Substitutions at the interface between a nanobody and a Thermoplasmata cysteine methyltransferase

The starting design was a nanobody of 125 residues, modelled with all three of its complementarity-determining regions (CDRs) against a cysteine methyltransferase from Thermoplasmata. Nothing was measured experimentally; all structures and binding effects were computational predictions.

Target sequence: MNLSEYTYYLVRQIPAGRISTYGAVAKALGNKRYARAVGKYMNKNPDADTMPCFKIVKSDGSLGGFGLGIDDKIRRLKKDGIDVKDGKIINFKQVFFDDFITEYPLKKNKL

Starting binder sequence: EVQLVESGGGVVQPGGSLRLSCAASGFTIRFVEMYWYRQAAGIERELIASIFGSFVINYVDSVKGRFTISRDNSENTMYLQMNSLRAEDTGLYYCAKLKTVISLLTPVSLEDLYWGQGTLVTVSS

Residues were numbered sequentially along each chain, without an antibody numbering scheme. The binder lay across a target helix bearing E5, Y8, Y9, R12 and Q13. Binder R30 and R71 formed salt bridges with target E5, and binder E33 formed another with target R12. In CDR2, F52, F55 and V56 gathered around target Y9. CDR3 hydrogen-bonded to target R12 and Q13, largely through backbone atoms, and joined CDR1 in contacting the target loop from P46 to P52. Each step was made from, and compared with, the best design so far, termed the incumbent.

Step 1. Two substitutions were made to the binder, R30H in CDR1 and L98Y in CDR3, and the predicted outcome for binding was essentially no change. Binder R30 had paired with target E5 and binder L98 had rested on target T50, whereas neither replacement held a steady contact. The pose shifted, however, and new contacts, including those of binder F31 with target R12 and M51, may have offset the losses. The starting design remained the incumbent.

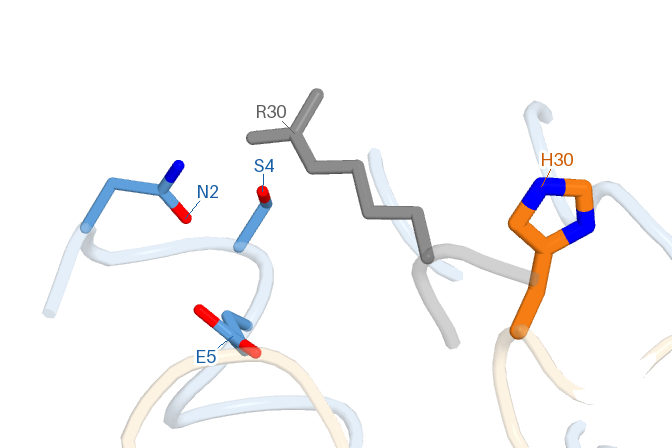
Binder R30H near target N2, S4 and E5, with the old side chain in gray, the new one in orange and target residues in blue. Throughout, dashed lines are the polar contacts of just the one model drawn; the description keeps to bonds found in a majority of the models.

Step 2. Consider Y59R in CDR2 with S103M in CDR3, which severely hurt predicted binding. Binder Y59 had made no steady contact, while binder S103 had hydrogen-bonded to the backbone of target Q13. Methionine lacks the hydroxyl for that bond, but the variant could not be placed reliably on the target, so the cause remained uncertain. Neither substitution was kept.

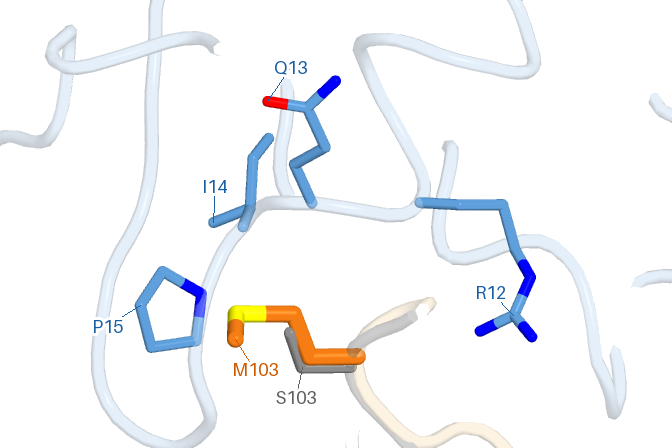
Binder S103M with target R12, Q13, I14 and P15.

Step 3. With F31L, I102A and S103D in the binder, interaction with the target was predicted to be disfavoured. F31 in CDR1 had lain against target E5, Y8 and P46, while I102 and S103 in CDR3 had bonded to target R12 and Q13, respectively. Reduced nonpolar surface, or a carboxylate beside the target backbone, might have been responsible, although no dependable pose emerged to support either reading. The incumbent stood.

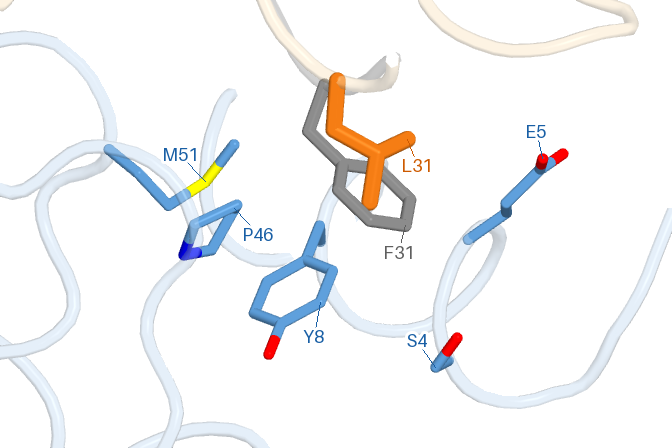
Binder F31L with target S4, E5, Y8, P46 and M51.

Step 4. CDR2 received S50Y, V56I and N58Y, and the computed outcome was an improvement in binding. Binder S50 had lacked a steady partner, whereas Y50 hydrogen-bonded to target Y9 and the backbone of target L106, and leaned on target K108. Binder I56 kept the valine's contact with target Y9 and added target E5 and P105. Binder position 58 moved from target K108 and L111 to P105 and K107. The larger side chains plausibly reached more of the target surface, but the pose also shifted, and no single substitution could be credited. All three were carried forward.

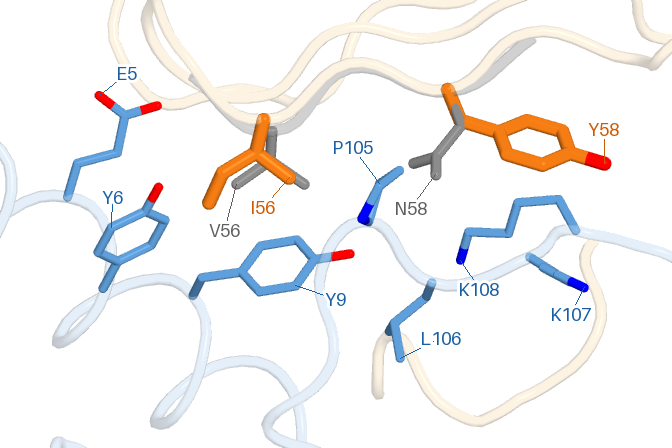
Binder N58Y and V56I near target E5, Y9, P105 and K107, with the old binder laid onto the new pose.

Step 5. The next pair, G53L in CDR2 and V101Y in CDR3, helped modelled binding. Binder G53 had only grazed target E5, while leucine packed against target E5 and Y9. Binder V101 had rested on target R12 and T50 in the incumbent. In a shifted pose, the tyrosine contacted target T50, P52, F54 and K55, hydrogen-bonded to target D80 and paired its backbone with that of target D49. Both substitutions probably filled unused space, although their contributions were not separated and binder Y50 lost its hydrogen bonds to the target. This variant became the incumbent.

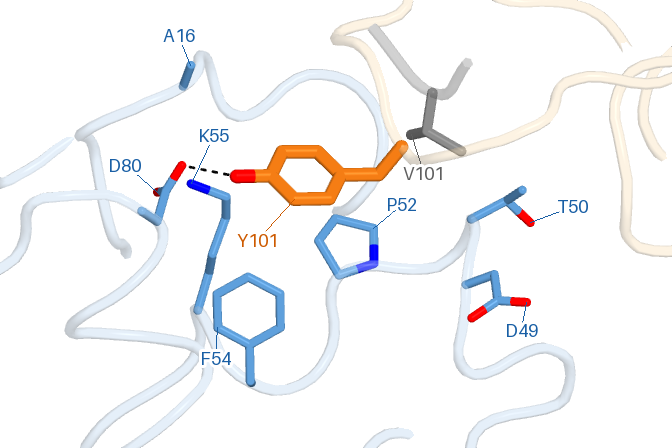
Binder V101Y among target D49, T50, P52, F54, K55 and D80.

Step 6. In the binder variant carrying V32T, F52M and S103M, the predicted interaction was strongly disfavoured. V32 in CDR1 had packed against target D47, and F52 in CDR2 against target R12 and M51, but their replacements made only glancing contact. Binder M103 lay against target P15 instead of bonding to the backbone of target Q13, and neighbouring binder L104 lost its backbone bond to target R12. The grip of all three loops appeared to loosen, and the variant was discarded.

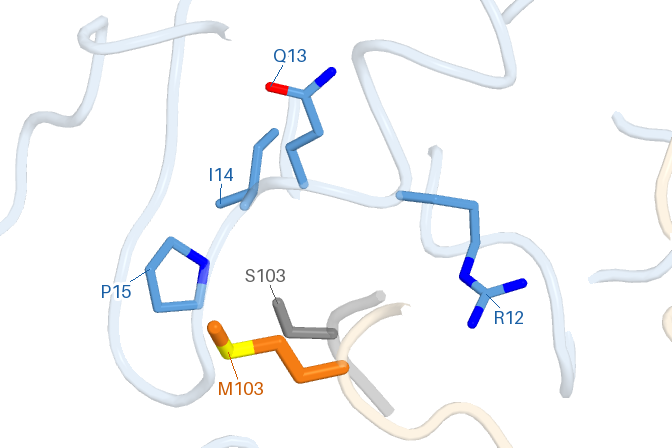
Binder S103M beside the target segment from R12 to P15.

Step 7. The binder was given S54E, F55R and I102L, and the expected result was a decline in binding. S54 in CDR2 had hydrogen-bonded to target E5, whereas glutamate placed a like charge beside it. Binder F55 had nestled among target M1, E5, Y6, Y9 and Y104, of which arginine merely brushed M1 and Y104. Binder L102 preserved the backbone bond to target R12. Repulsion and lost aromatic packing were therefore the likelier causes, and the incumbent was retained.

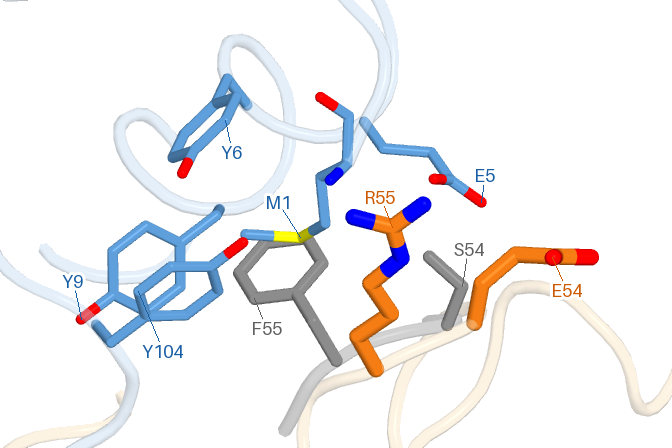
Binder F55R and S54E with target M1, E5, Y6, Y9 and Y104.

Step 8. Taken together, binder substitutions R30K, F52R and I102V greatly harmed predicted binding. Despite keeping the positive charge, binder K30 did not preserve the salt bridge to target E5. Binder R52 lost the ring's contacts with target R12 and M51, perhaps because the two arginines repelled each other. The backbone bond from binder position 102 to target R12 survived. None of the three was adopted.

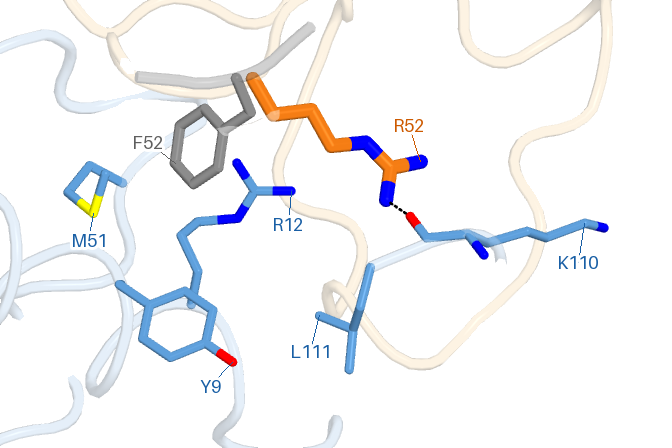
Binder F52R with target Y9, R12, M51, K110 and L111.

Step 9. With L53Y, I102Y and S103Q in the binder, interaction was computed to be heavily disfavoured. Binder Y53 lay against target E5 and Y8 rather than E5 and Y9, and adjacent binder S54 lost its hydrogen bonds to target E5. In CDR3, Y102 and Q103 maintained the bonds to target R12 and Q13, and the glutamine also reached target P15. The added bulk may have unseated CDR2, though a cost in CDR3 could not be excluded. The incumbent was unchanged.

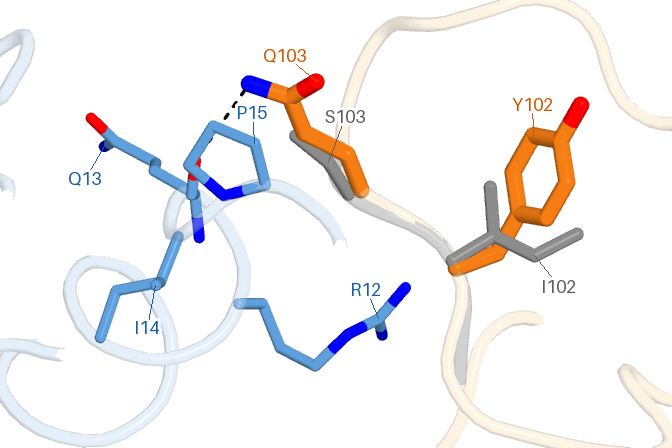
Binder S103Q and I102Y with target R12, Q13, I14 and P15.

Step 10. R30Y and L98G were introduced into the binder, and the predicted outcome was a large decline in binding. Binder Y30 still contacted target E5, with a hydrogen bond replacing the salt bridge. Glycine removed the packing of binder L98 on target T50, and binder Y101 also lost its contacts with target D49 and T50. This suggested that the leucine had helped to hold CDR3 in shape, although its effect was not isolated. The pair was rejected.

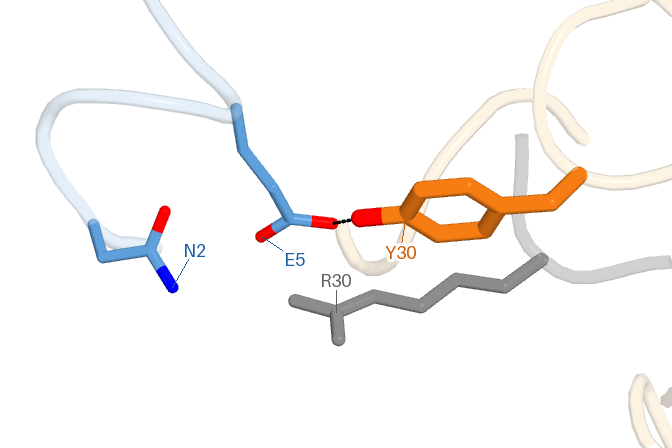
Binder R30Y beside target N2 and E5.

Step 11. Consider next T100K and S103E in CDR3, which hurt modelled binding. Like the threonine before it, binder K100 scarcely reached target D49 and T50. Binder E103 exchanged the serine's bond to the backbone of target Q13 for contact with target P15, and binder L105 parted from target I101. The loss of a small hydrogen-bond donor at binder position 103 seemed the more likely explanation. Neither substitution was retained.

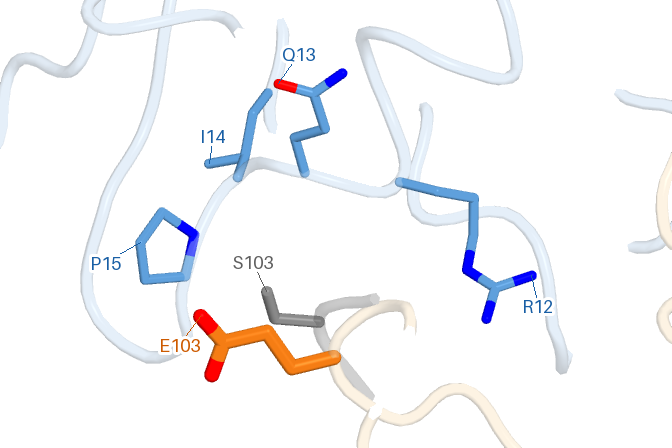
Binder S103E with target R12, Q13, I14 and P15.

Step 12. In the binder bearing L53V and L98P, interaction was expected to be strongly disfavoured. The shorter valine in CDR2 still met target E5 but no longer reached target Y9, while proline in CDR3 kept only marginal contact with target T50. The salt bridge from binder R30 to target E5 also disappeared. Both sites may have needed the reach of leucine, and proline may additionally have strained the loop. The incumbent held.

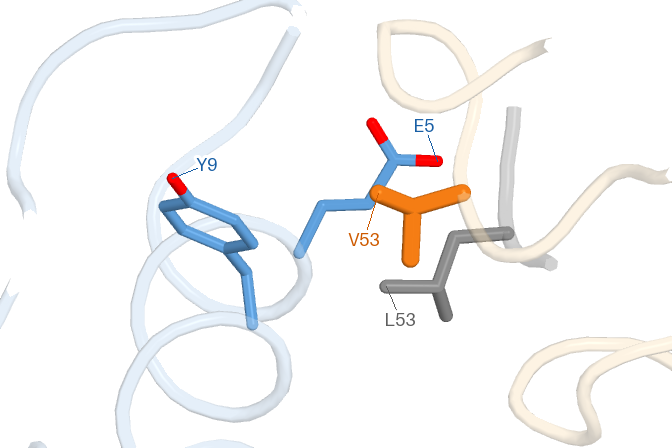
Binder L53V with target E5 and Y9.

Step 13. A single substitution, I102E, was made in CDR3, and the computed outcome was a decline in binding. The backbone hydrogen bond to target R12 persisted, so the contacts did not explain the result. An unfavourable charge near the target's acidic loop, or a change in the conformational preference of CDR3, remained possible. Isoleucine was kept.

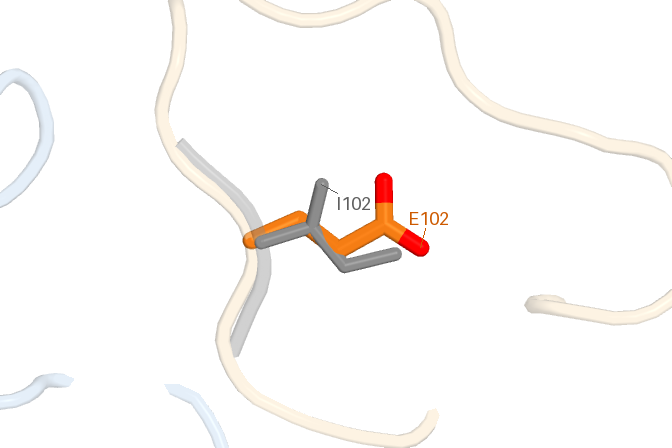
Binder I102E, with no target residue close enough to be drawn.

Step 14. The CDR2 pair I56N and Y58N left predicted binding about the same. Binder N56 preserved the contact with target Y9 and added a hydrogen bond to the backbone of target L106. Binder Y58 had no steady contact in the incumbent, whereas N58 bonded to that same backbone and lay against target K107. These gains may have been balanced by the cost of burying polar groups and the loss of the salt bridge from binder R30 to target E5. The pair was not carried forward.

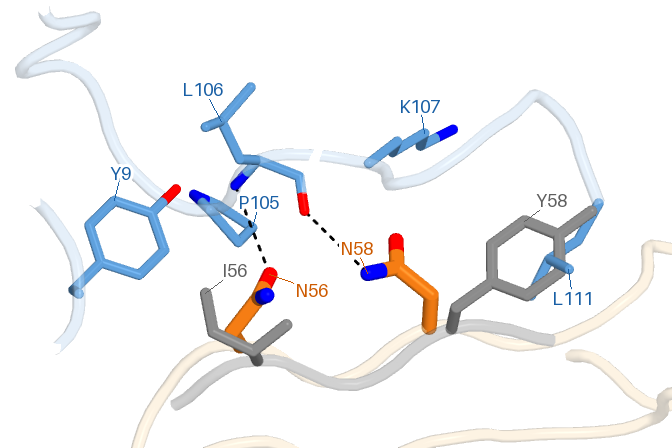
Binder I56N and Y58N with target Y9, P105, L106, K107 and L111.

Step 15. With E33Q alone in CDR1, interaction with the target was predicted to be favoured. The salt bridge to target R12 became a hydrogen bond, and binder R30 lost its salt bridge to target E5. One plausible reading was that a neutral amide could still engage the arginine while costing less than a carboxylate to remove from water. The variant became the incumbent.

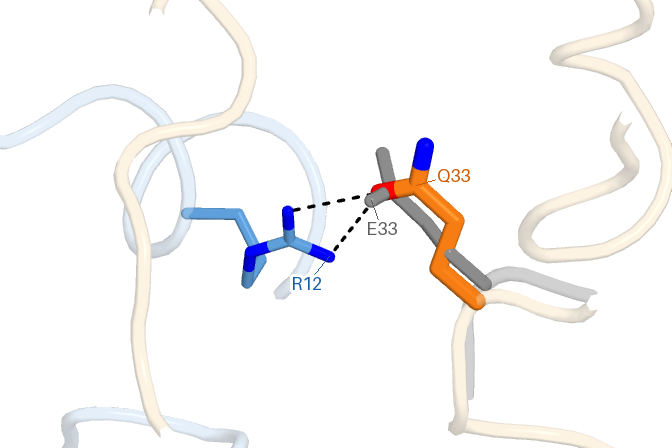
Binder E33Q beside target R12.

Step 16. The binder received V32S in CDR1 and Y101V in CDR3, and the predicted outcome was a decline in binding. Binder S32 replaced packing against target D47 with a hydrogen bond. Binder V101 kept the backbone bond to target D49 and rested on target T50 and P52, but lacked the tyrosine's contact with target K55 and its bond to the backbone of target I14. Salt bridges regained by binder R30 and K97 apparently did not compensate. The incumbent was retained.

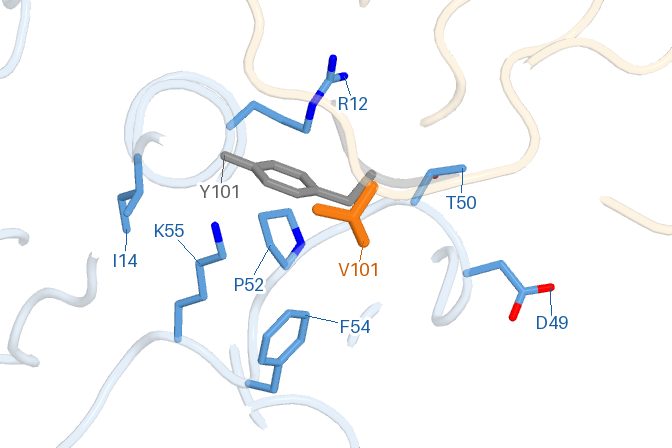
Binder Y101V among target I14, D49, T50, P52 and K55.

The best design overall was that of step 15, which carried E33Q, S50Y, G53L, V56I, N58Y and V101Y. Its interface was modelled with confidence, and its predicted binding was far better than that of the starting design.

Final binder sequence: EVQLVESGGGVVQPGGSLRLSCAASGFTIRFVQMYWYRQAAGIERELIAYIFLSFIIYYVDSVKGRFTISRDNSENTMYLQMNSLRAEDTGLYYCAKLKTYISLLTPVSLEDLYWGQGTLVTVSS

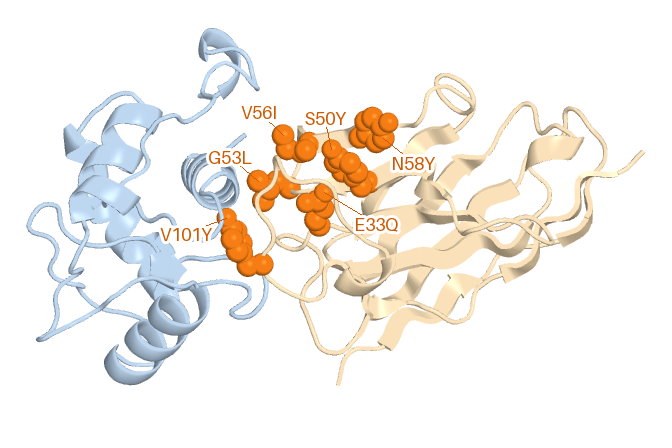
The whole final complex, with the target in pale blue, the binder in pale orange and the side chains that differ from the start as orange spheres.

Along the target helix, the predictions favoured nonpolar packing combined with neutral hydrogen-bonding side chains. The packing came from aromatic binder residues, with F31 on target Y8 and P46, F52 on target R12 and M51, and F55 on target E5, Y6 and Y9, together with binder L53 spanning target E5 and Y9. The polar contacts came from binder S54 at target E5, binder S103 at the backbone of target Q13, and binder Q33 at target R12. Glutamine at that position was the only improvement isolated by a single substitution. Binder framework residue R71 supplied the remaining salt bridge, to target E5.

In CDR3, the predictions favoured leucine at 98 against target T50, tyrosine at 101 reaching target I14, P52 and K55, and retention of I102 and L104, whose backbones bonded to target R12. Binder positions 56 and 58 were more permissive and tolerated asparagine together. The predictions argued against glutamate at binder position 102. Less certainly, because these substitutions came in combination, they also argued against arginine at binder positions 52 and 55, an acid at 54, valine or tyrosine at 53, glycine or proline at 98, and larger or acidic replacements for the serine at 103.